The target is a DUF2158 domain-containing protein from Burkholderiaceae.

Target sequence: MTATTSQQEQQGDIVPHTTPYQTGDVFRLKSGGRPMTATWVGPVAFAPGIWLICEWFDASGKPQQGMFDAATLEPIVHA

Starting nanobody (both chains are numbered sequentially, without an antibody numbering scheme): QVQLQESGGGSVQPGGSLTLSCAASGYTSSIFEVGWFRQAPGKENEGVAAIVPRFGFTTYADSVKGRFTISRDNAKDTVYLRMNSLKPEDTAIYYCASWDDYKNRDGEFDYWGQGTQVTVSS

The two are predicted to dock like this:
């Protein structure tokens, strides 16, 4: 069941943790923060889990990117 | 194509230090991750440390944490392994290796150097 409208709640708030992360998905740190868009998903050597490169804009509007353990992120569901 | 060349190996006494270099050439902008591996006689190849040069993100095997530091100089396309507090157990051939995320997304290292010997003995 899905609902994809710009100002309405999108179905998908209950997403299984085993769902693969995909580029284009939007996340934020579980500790809080700005929305970030995933641009890369993959492994890194000698570290467990799934890793993401995410992009966002800082307060000045400058693009930023960083590398994150997927376990520190939560998805953001928007309509 | 990426080519890797290690240097800096040698013999030291226990407690000594060495720094290895891994110089990359060819299509180096495509490199996602560079790792150091080692193989002692009669043992399997073991991961030591790795770096994602674009972000400076580093990982280490438990056996070398606190003693080894991996770093990069992106202007020179070179990755370094500073090895401090060396032990006889660190004796091995050390290899650098790399992988490109556009060619191999499963994280298997595709390009390997020839290796450099490190010997730690009293």

All structures and effects on binding described here were predicted by computation, and none was measured in a laboratory.

The first step, Asp101Gly in the binder's CDR3, was favored by the calculation. Aspartate had only grazed the target's Trp40, whereas glycine formed a backbone hydrogen bond with it. Removing the charged side chain probably let the loop settle against that strand of the target. This variant became the working design.

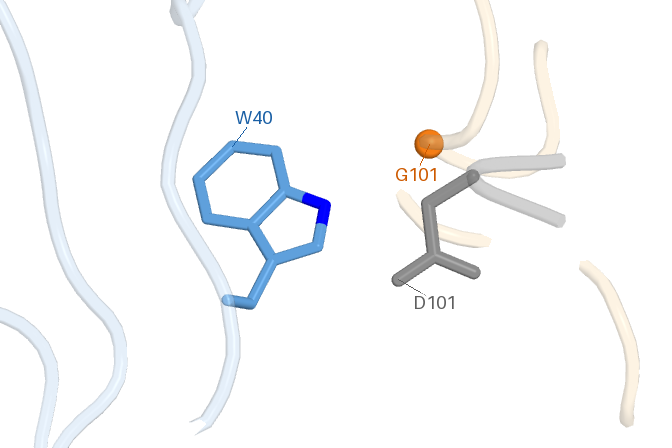
Asp101Gly beside the target's Trp40, with the old binder laid onto the new pose; close-ups show old side chains in gray, new ones in orange and target residues in blue. The close-ups each come from a single predicted structure, whose polar contacts are dashed; the discussion ignores those that don't recur across predictions.

Phe55Trp, Thr59Ser, Asn104Gln and Gly107Leu together were strongly disfavored, and the variant had no reliable pose. In CDR2, Phe55 had lain across the target's Ile53, Gln65, Gly66 and Met67, while Thr59 had hydrogen-bonded to the backbone of Ala45 and rested against Phe46. Neither CDR3 position had made a stable contact. A bulkier ring at 55 or the missing methyl at 59 may have spoiled the fit, but the effects could not be separated.

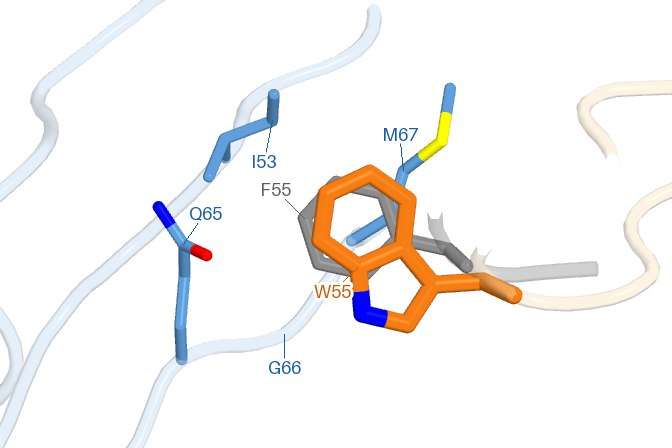
Phe55Trp with the target's Ile53, Gln65, Gly66 and Met67.

The calculation also weighed heavily against Glu33His, Val52Arg, Asn104Ile and Glu108Tyr, finding no dependable placement for the binder. Glu33 in CDR1 had packed against the target's Val44 and Ala45 and hydrogen-bonded to the Ala45 backbone, and Val52 in CDR2 had touched Met67. Positions 104 and 108 had no lasting contacts to lose. Disrupting that bond or pushing a long, charged arginine toward methionine could each have contributed.

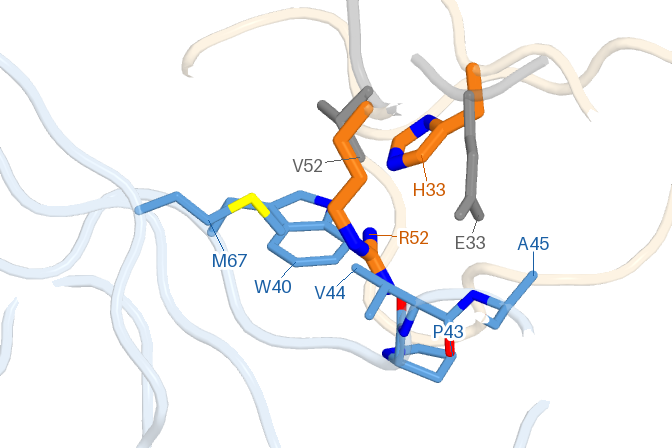
Glu33His and Val52Arg laid onto the earlier design's pose, with the target's Trp40, Pro43, Val44, Ala45 and Met67.

Val52Thr, made alone, was disfavored. Threonine has nearly the shape of valine and still packed against the target's Met67, but it replaces a methyl with a hydroxyl. The likely cost was a polar group in a spot that suits a small nonpolar one. The working design kept valine.

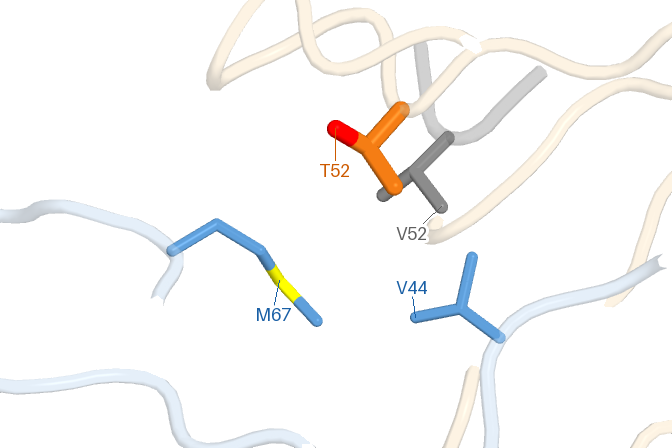
Val52Thr with the target's Val44 and Met67.

The next step combined Arg54Leu, Gly101Tyr, Asn104Ser and Glu108Arg, and the calculation disfavored it. Arg54 in CDR2 had hydrogen-bonded to the target's Gln65, which leucine hardly reached. Tyr101 packed against Trp40 in place of glycine's backbone bond, and the binder's Phe57 picked up Met67, while positions 104 and 108 stayed unengaged. The added packing may not have made up for the lost hydrogen bonds.

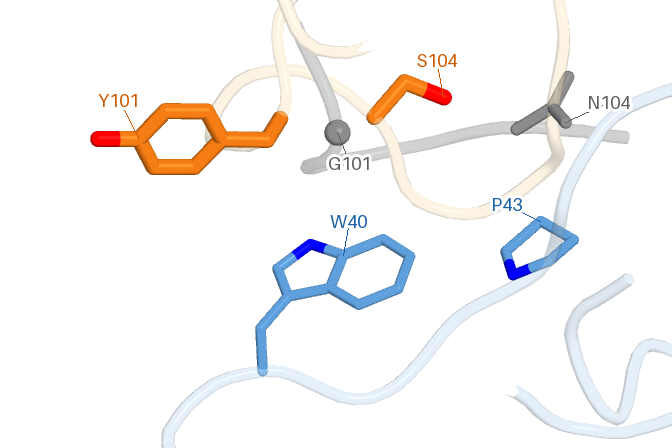
Gly101Tyr and Asn104Ser with the target's Trp40 and Pro43.

Phe57Leu with Gly107Ile was favored, and the pair entered the working design. In CDR2, leucine kept phenylalanine's contacts with the target's Val44 and Trp51 and added Met67. In CDR3, isoleucine covered the target's Pro43 and Val44, where glycine had made no consistent contact. The binder's Thr59 also reached Ala47, although Trp99 eased off Pro43. Both new side chains plausibly suited this nonpolar surface, and neither could be credited alone.

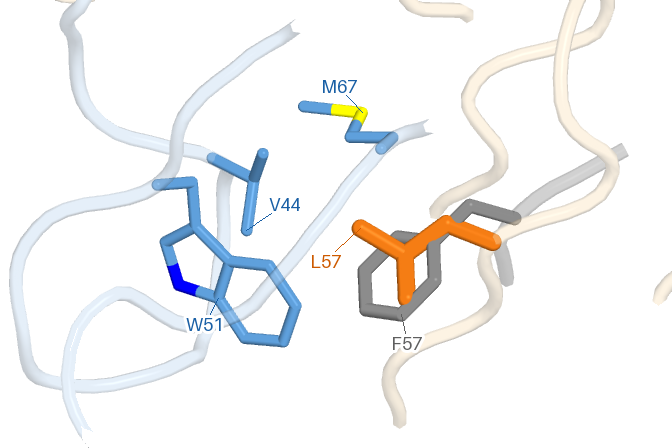
Phe57Leu with the target's Val44, Trp51 and Met67.

Phe32Ile and Tyr102Phe were disfavored by a wide margin. Phe32 in CDR1 had by then spanned the target's Trp40, Val44 and Met67, but isoleucine held only Trp40. Tyr102 in CDR3 had rested on the target's Ile53, and phenylalanine lost that contact. The binder's Trp99 gained packing on Trp40 and Pro43, while Thr59 left Ala47. The reach of the ring at 32, the hydroxyl at 102, or both seemed to matter.

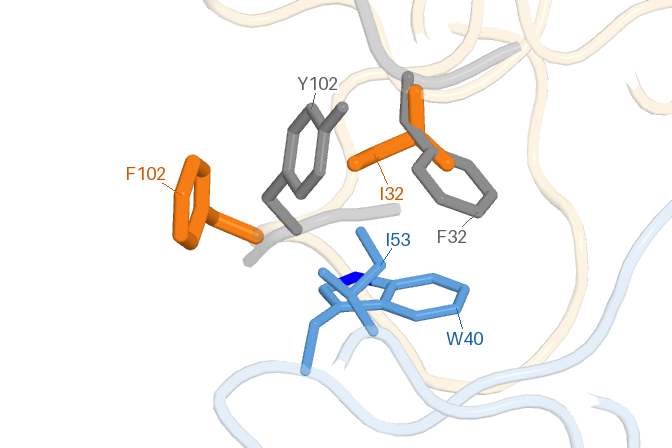
Phe32Ile and Tyr102Phe with the target's Trp40 and Ile53, the old binder laid onto the new pose.

The calculation was indifferent to Gly101Arg with Phe109Trp. Arginine gave up the backbone bond to the target's Trp40 but packed against Trp40 and Ile53, presumably through the nonpolar part of its long chain. Tryptophan sat on the target's Ala45 as phenylalanine had, and the binder's Phe32 slipped off Val44. Gains and losses apparently balanced, and the working design stayed as it was.

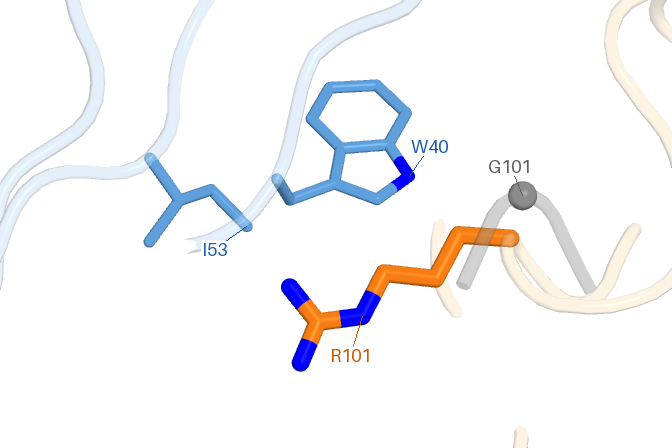
Gly101Arg with the target's Trp40 and Ile53.

Arg54Leu, Trp99Arg, Gly101Tyr and Ile107Gly likewise came out about level and were not kept. Trp99 in CDR3 had only brushed the target's Pro43, whereas arginine hydrogen-bonded to its backbone. Tyr101 retained the backbone bond to Trp40 this time and packed against Trp40 and Ile53. These gains may have offset the losses: Leu54 could not bond to Gln65, Gly107 scarcely touched Pro43, and the binder's Phe32 and Thr59 parted from Val44 and Ala47, respectively.

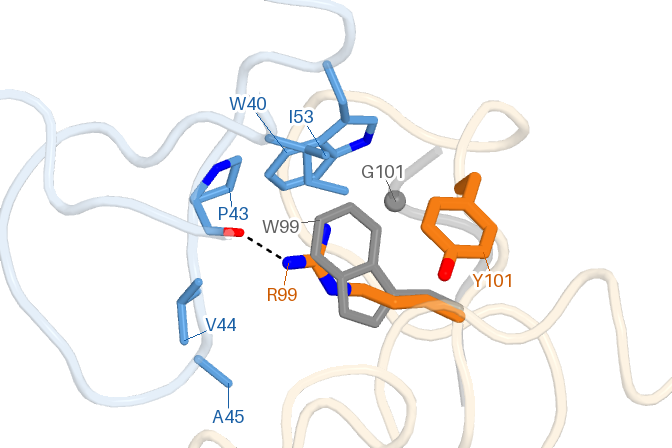
Gly101Tyr and Trp99Arg with the target's Trp40, Pro43, Val44, Ala45 and Ile53, the old binder laid onto the new pose.

A step carrying Phe55Gln, Tyr102Thr, Arg105Asn and Ile107Met was sharply disfavored. Gln55 still touched the target's Ile53 and Met67 and hydrogen-bonded to Gln65, but no longer covered Gly66. Thr102 lost Ile53, and Asn105 lost arginine's faint contact with Pro43. The binder's Phe32 also left Val44 and Met67, and Arg54 released Gln65. Although Met107 extended the packing on Pro43 and Val44 to Ala45, that probably could not compensate for removing the aromatic rings.

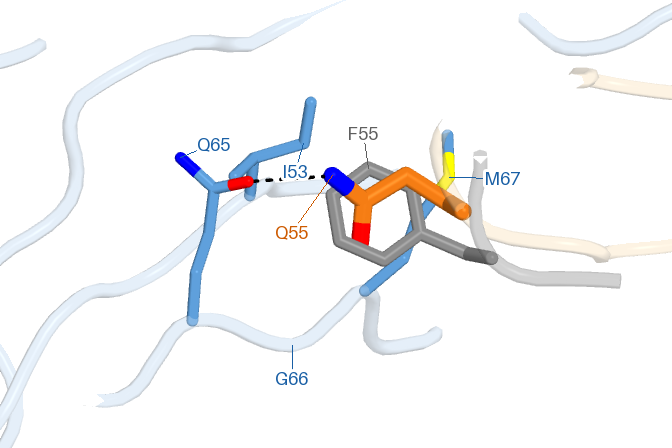
Phe55Gln with the target's Ile53, Gln65, Gly66 and Met67.

Lys103Glu on its own made little difference to the calculation and was not adopted. Lysine had made no stable contact from this CDR3 position, and glutamate only skimmed the target's Thr23, Trp40 and Val41. The binder's Trp99 regained Pro43 while Phe32 lost Val44. Tolerance of a charge reversal suggested that position 103 lay at the margin of the interface.

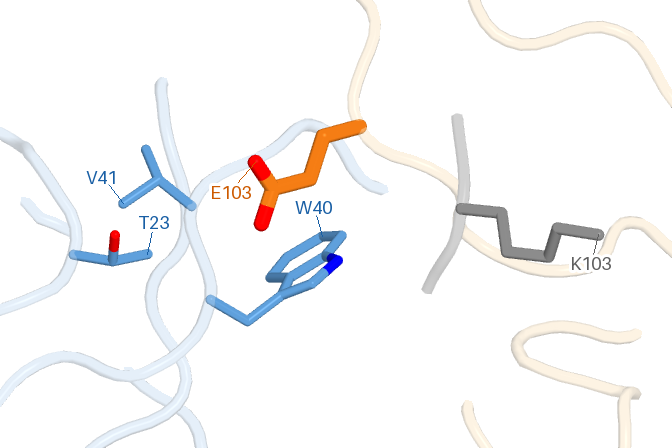
Lys103Glu with the target's Thr23, Trp40 and Val41, the old binder laid onto the new pose.

The single mutation Phe55Lys was strongly disfavored. With the ring gone from the target's Ile53, Gln65, Gly66 and Met67, no trustworthy pose remained. Glycine has no side chain, so Gly66 presumably leaves a shallow, flat spot that suits a phenyl ring better than a flexible, charged lysine. Here the damage could be assigned to position 55 itself.

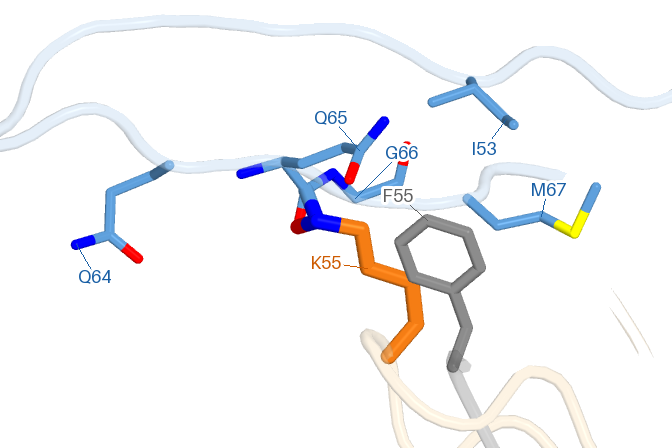
Phe55Lys with the target's Ile53, Gln64, Gln65, Gly66 and Met67.

The calculation disfavored Arg54Gly paired with Ile107Gly. The first removed the hydrogen bond to the target's Gln65, and the second reduced the packing on Pro43 and Val44 to a light touch on Pro43. The binder's Trp99 packed against Pro43 again, but Phe32 lost Val44 and Thr59 lost Ala47. Similar losses had been tolerated alongside Arg99 and Tyr101, and this variant seemed to lack such compensation.

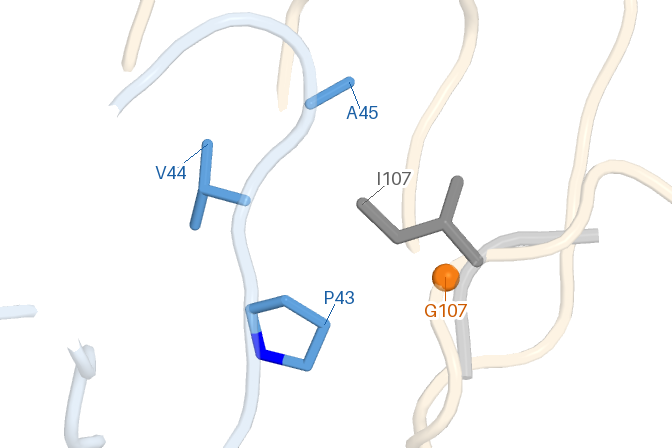
Ile107Gly with the target's Pro43, Val44 and Ala45.

Glu33Val, Thr59Ile, Ile107Ala and Phe109Trp were heavily disfavored as a set, leaving the binder without a credible pose. All four positions had contacted the target's loop from Pro43 to Ala47. Glu33 and Thr59 had both hydrogen-bonded to the Ala45 backbone, which valine and isoleucine side chains cannot do, and alanine offered less bulk at 107. Losing those polar anchors was a plausible cause, though it was not tested separately.

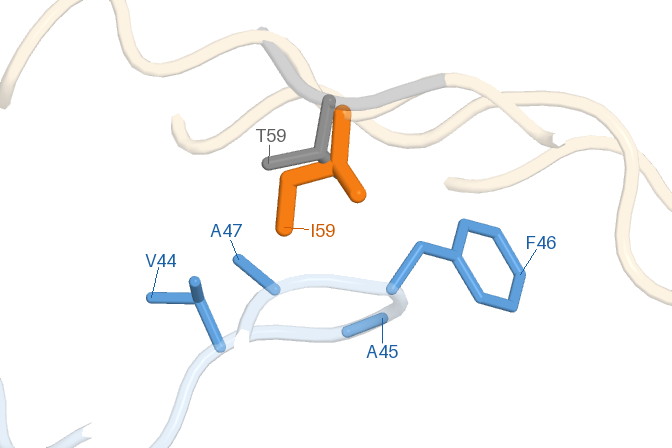
Thr59Ile laid onto the earlier design's pose, with the target's Val44, Ala45, Phe46 and Ala47.

Four CDR3 mutations, Trp99Arg, Lys103Glu, Arg105Pro and Phe109Trp, were favored by the calculation and joined the working design. Arg99 again turned a marginal contact with the target's Pro43 into a hydrogen bond to its backbone. Pro105 packed against Trp40, where arginine had merely brushed Pro43. Trp109 stayed on Ala45, Glu103 made no lasting contact, and the binder's Thr59 let go of Ala47. The new contacts at 99 and 105 were the likeliest contributors, but neither was isolated.

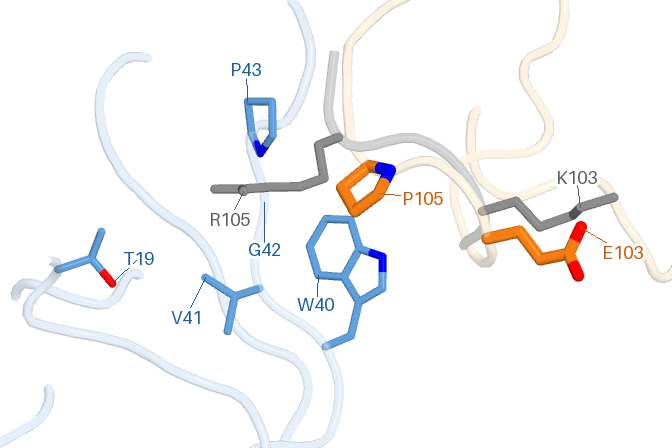
Arg105Pro and Lys103Glu with the target's Thr19, Trp40, Val41, Gly42 and Pro43.

Gly101Pro was then disfavored. Proline packed against the target's Trp40 but lost the backbone hydrogen bond, and the binder's Tyr102 and Pro105 came away from Ile53 and Trp40, respectively. Proline lacks a backbone NH and restricts the chain's shape. Since arginine had been tolerated here without the bond, distortion of the loop may have mattered as much as the bond itself.

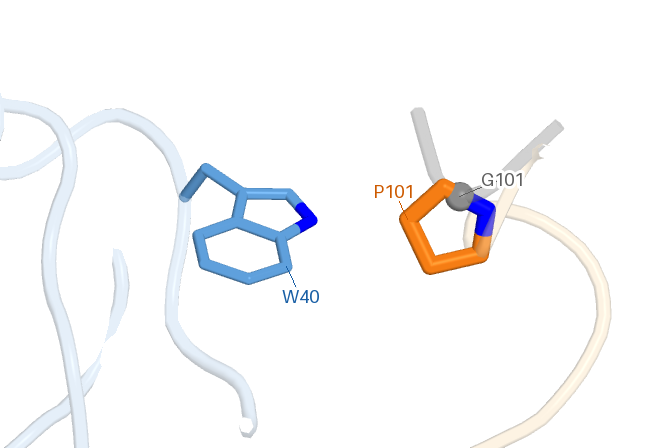
Gly101Pro with the target's Trp40, the old binder laid onto the new pose.

The calculation came down firmly against Phe32Ala with Val52Leu and could not place the variant with confidence. Phe32 had bridged the target's Trp40 and Met67, and Val52 had also leaned on Met67. Alanine probably left a gap, while the longer leucine may have crowded its neighbors. Either could have unsettled the packing around the methionine.

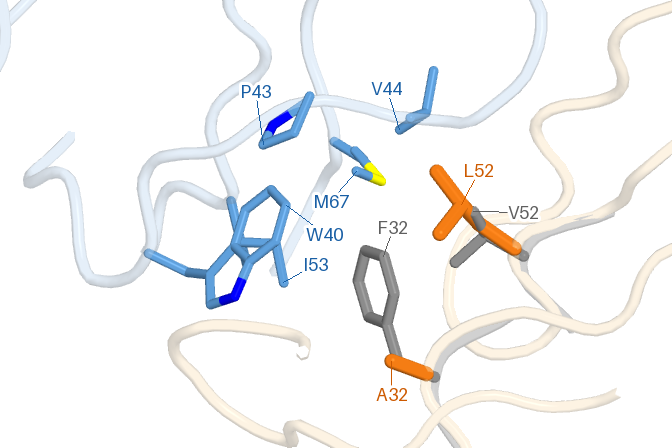
Phe32Ala and Val52Leu laid onto the earlier design's pose, with the target's Trp40, Pro43, Val44, Ile53 and Met67.

Ala50Ser in CDR2 was disfavored. Serine still packed against the target's Phe46, and the binder's Ile107 even gained Ala45, so the contacts alone did not explain the result. As with Val52Thr, a hydroxyl may have been costly beside a nonpolar target side chain. Alanine stayed.

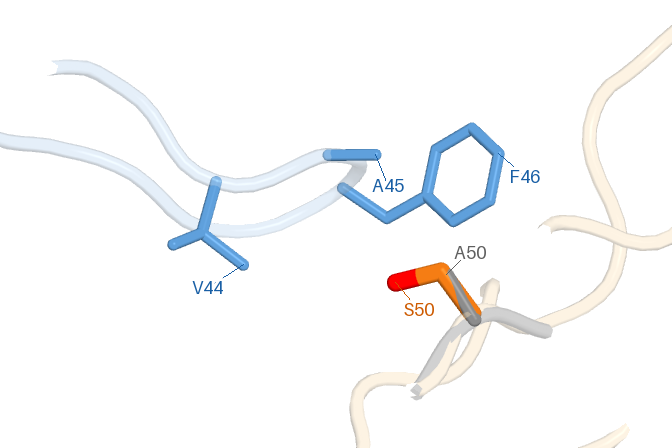
Ala50Ser with the target's Val44, Ala45 and Phe46.

The best design overall carried Phe57Leu, Trp99Arg, Asp101Gly, Lys103Glu, Arg105Pro, Gly107Ile and Phe109Trp. The calculation favored it greatly over the starting nanobody and modelled its interface with confidence.

Final sequence: QVQLQESGGGSVQPGGSLTLSCAASGYTSSIFEVGWFRQAPGKENEGVAAIVPRFGLTTYADSVKGRFTISRDNAKDTVYLRMNSLKPEDTAIYYCASRDGYENPDIEWDYWGQGTQVTVSS

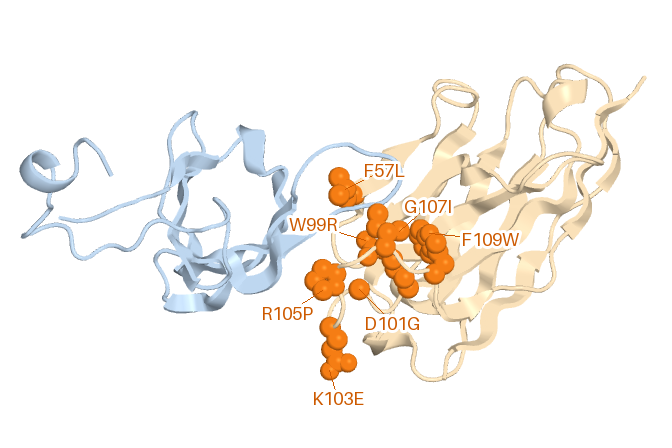
The whole final complex, with the target in pale blue, the binder in pale orange and side chains that differ from the start as orange spheres.

Taken together, the predictions favored nonpolar cover over the target's strands. The binder's Phe55, lying across Ile53, Gln65, Gly66 and Met67, had the clearest support. Phe32 bridged the target's Trp40 and Met67, Val52 and Leu57 flanked Met67, Tyr102 rested on Ile53, and Pro105 met Trp40. Position 101 was best served by glycine bonding to Trp40 through the backbone, although arginine and tyrosine were tolerated in some combinations.

On the target's loop from Pro43 to Ala47, the predictions favored hydrogen bonds to the backbone surrounded by nonpolar packing. The binder's Glu33 and Thr59 bonded to Ala45, and Arg99 to Pro43. Ile107 covered Pro43 and Val44, an aromatic residue at 109 sat on Ala45, and Ala50 and the framework residue Phe37 met Phe46. The binder's position 103 accepted either charge, and Arg54's bond to Gln65 was absent from the final interface.

The mutations to avoid, on the evidence of single changes, were lysine at binder position 55, proline at 101, and hydroxyl-bearing replacements for Ala50 or Val52. The predictions also went against every variant that replaced Phe32, Glu33, Thr59 or Tyr102, though each of those carried other mutations too.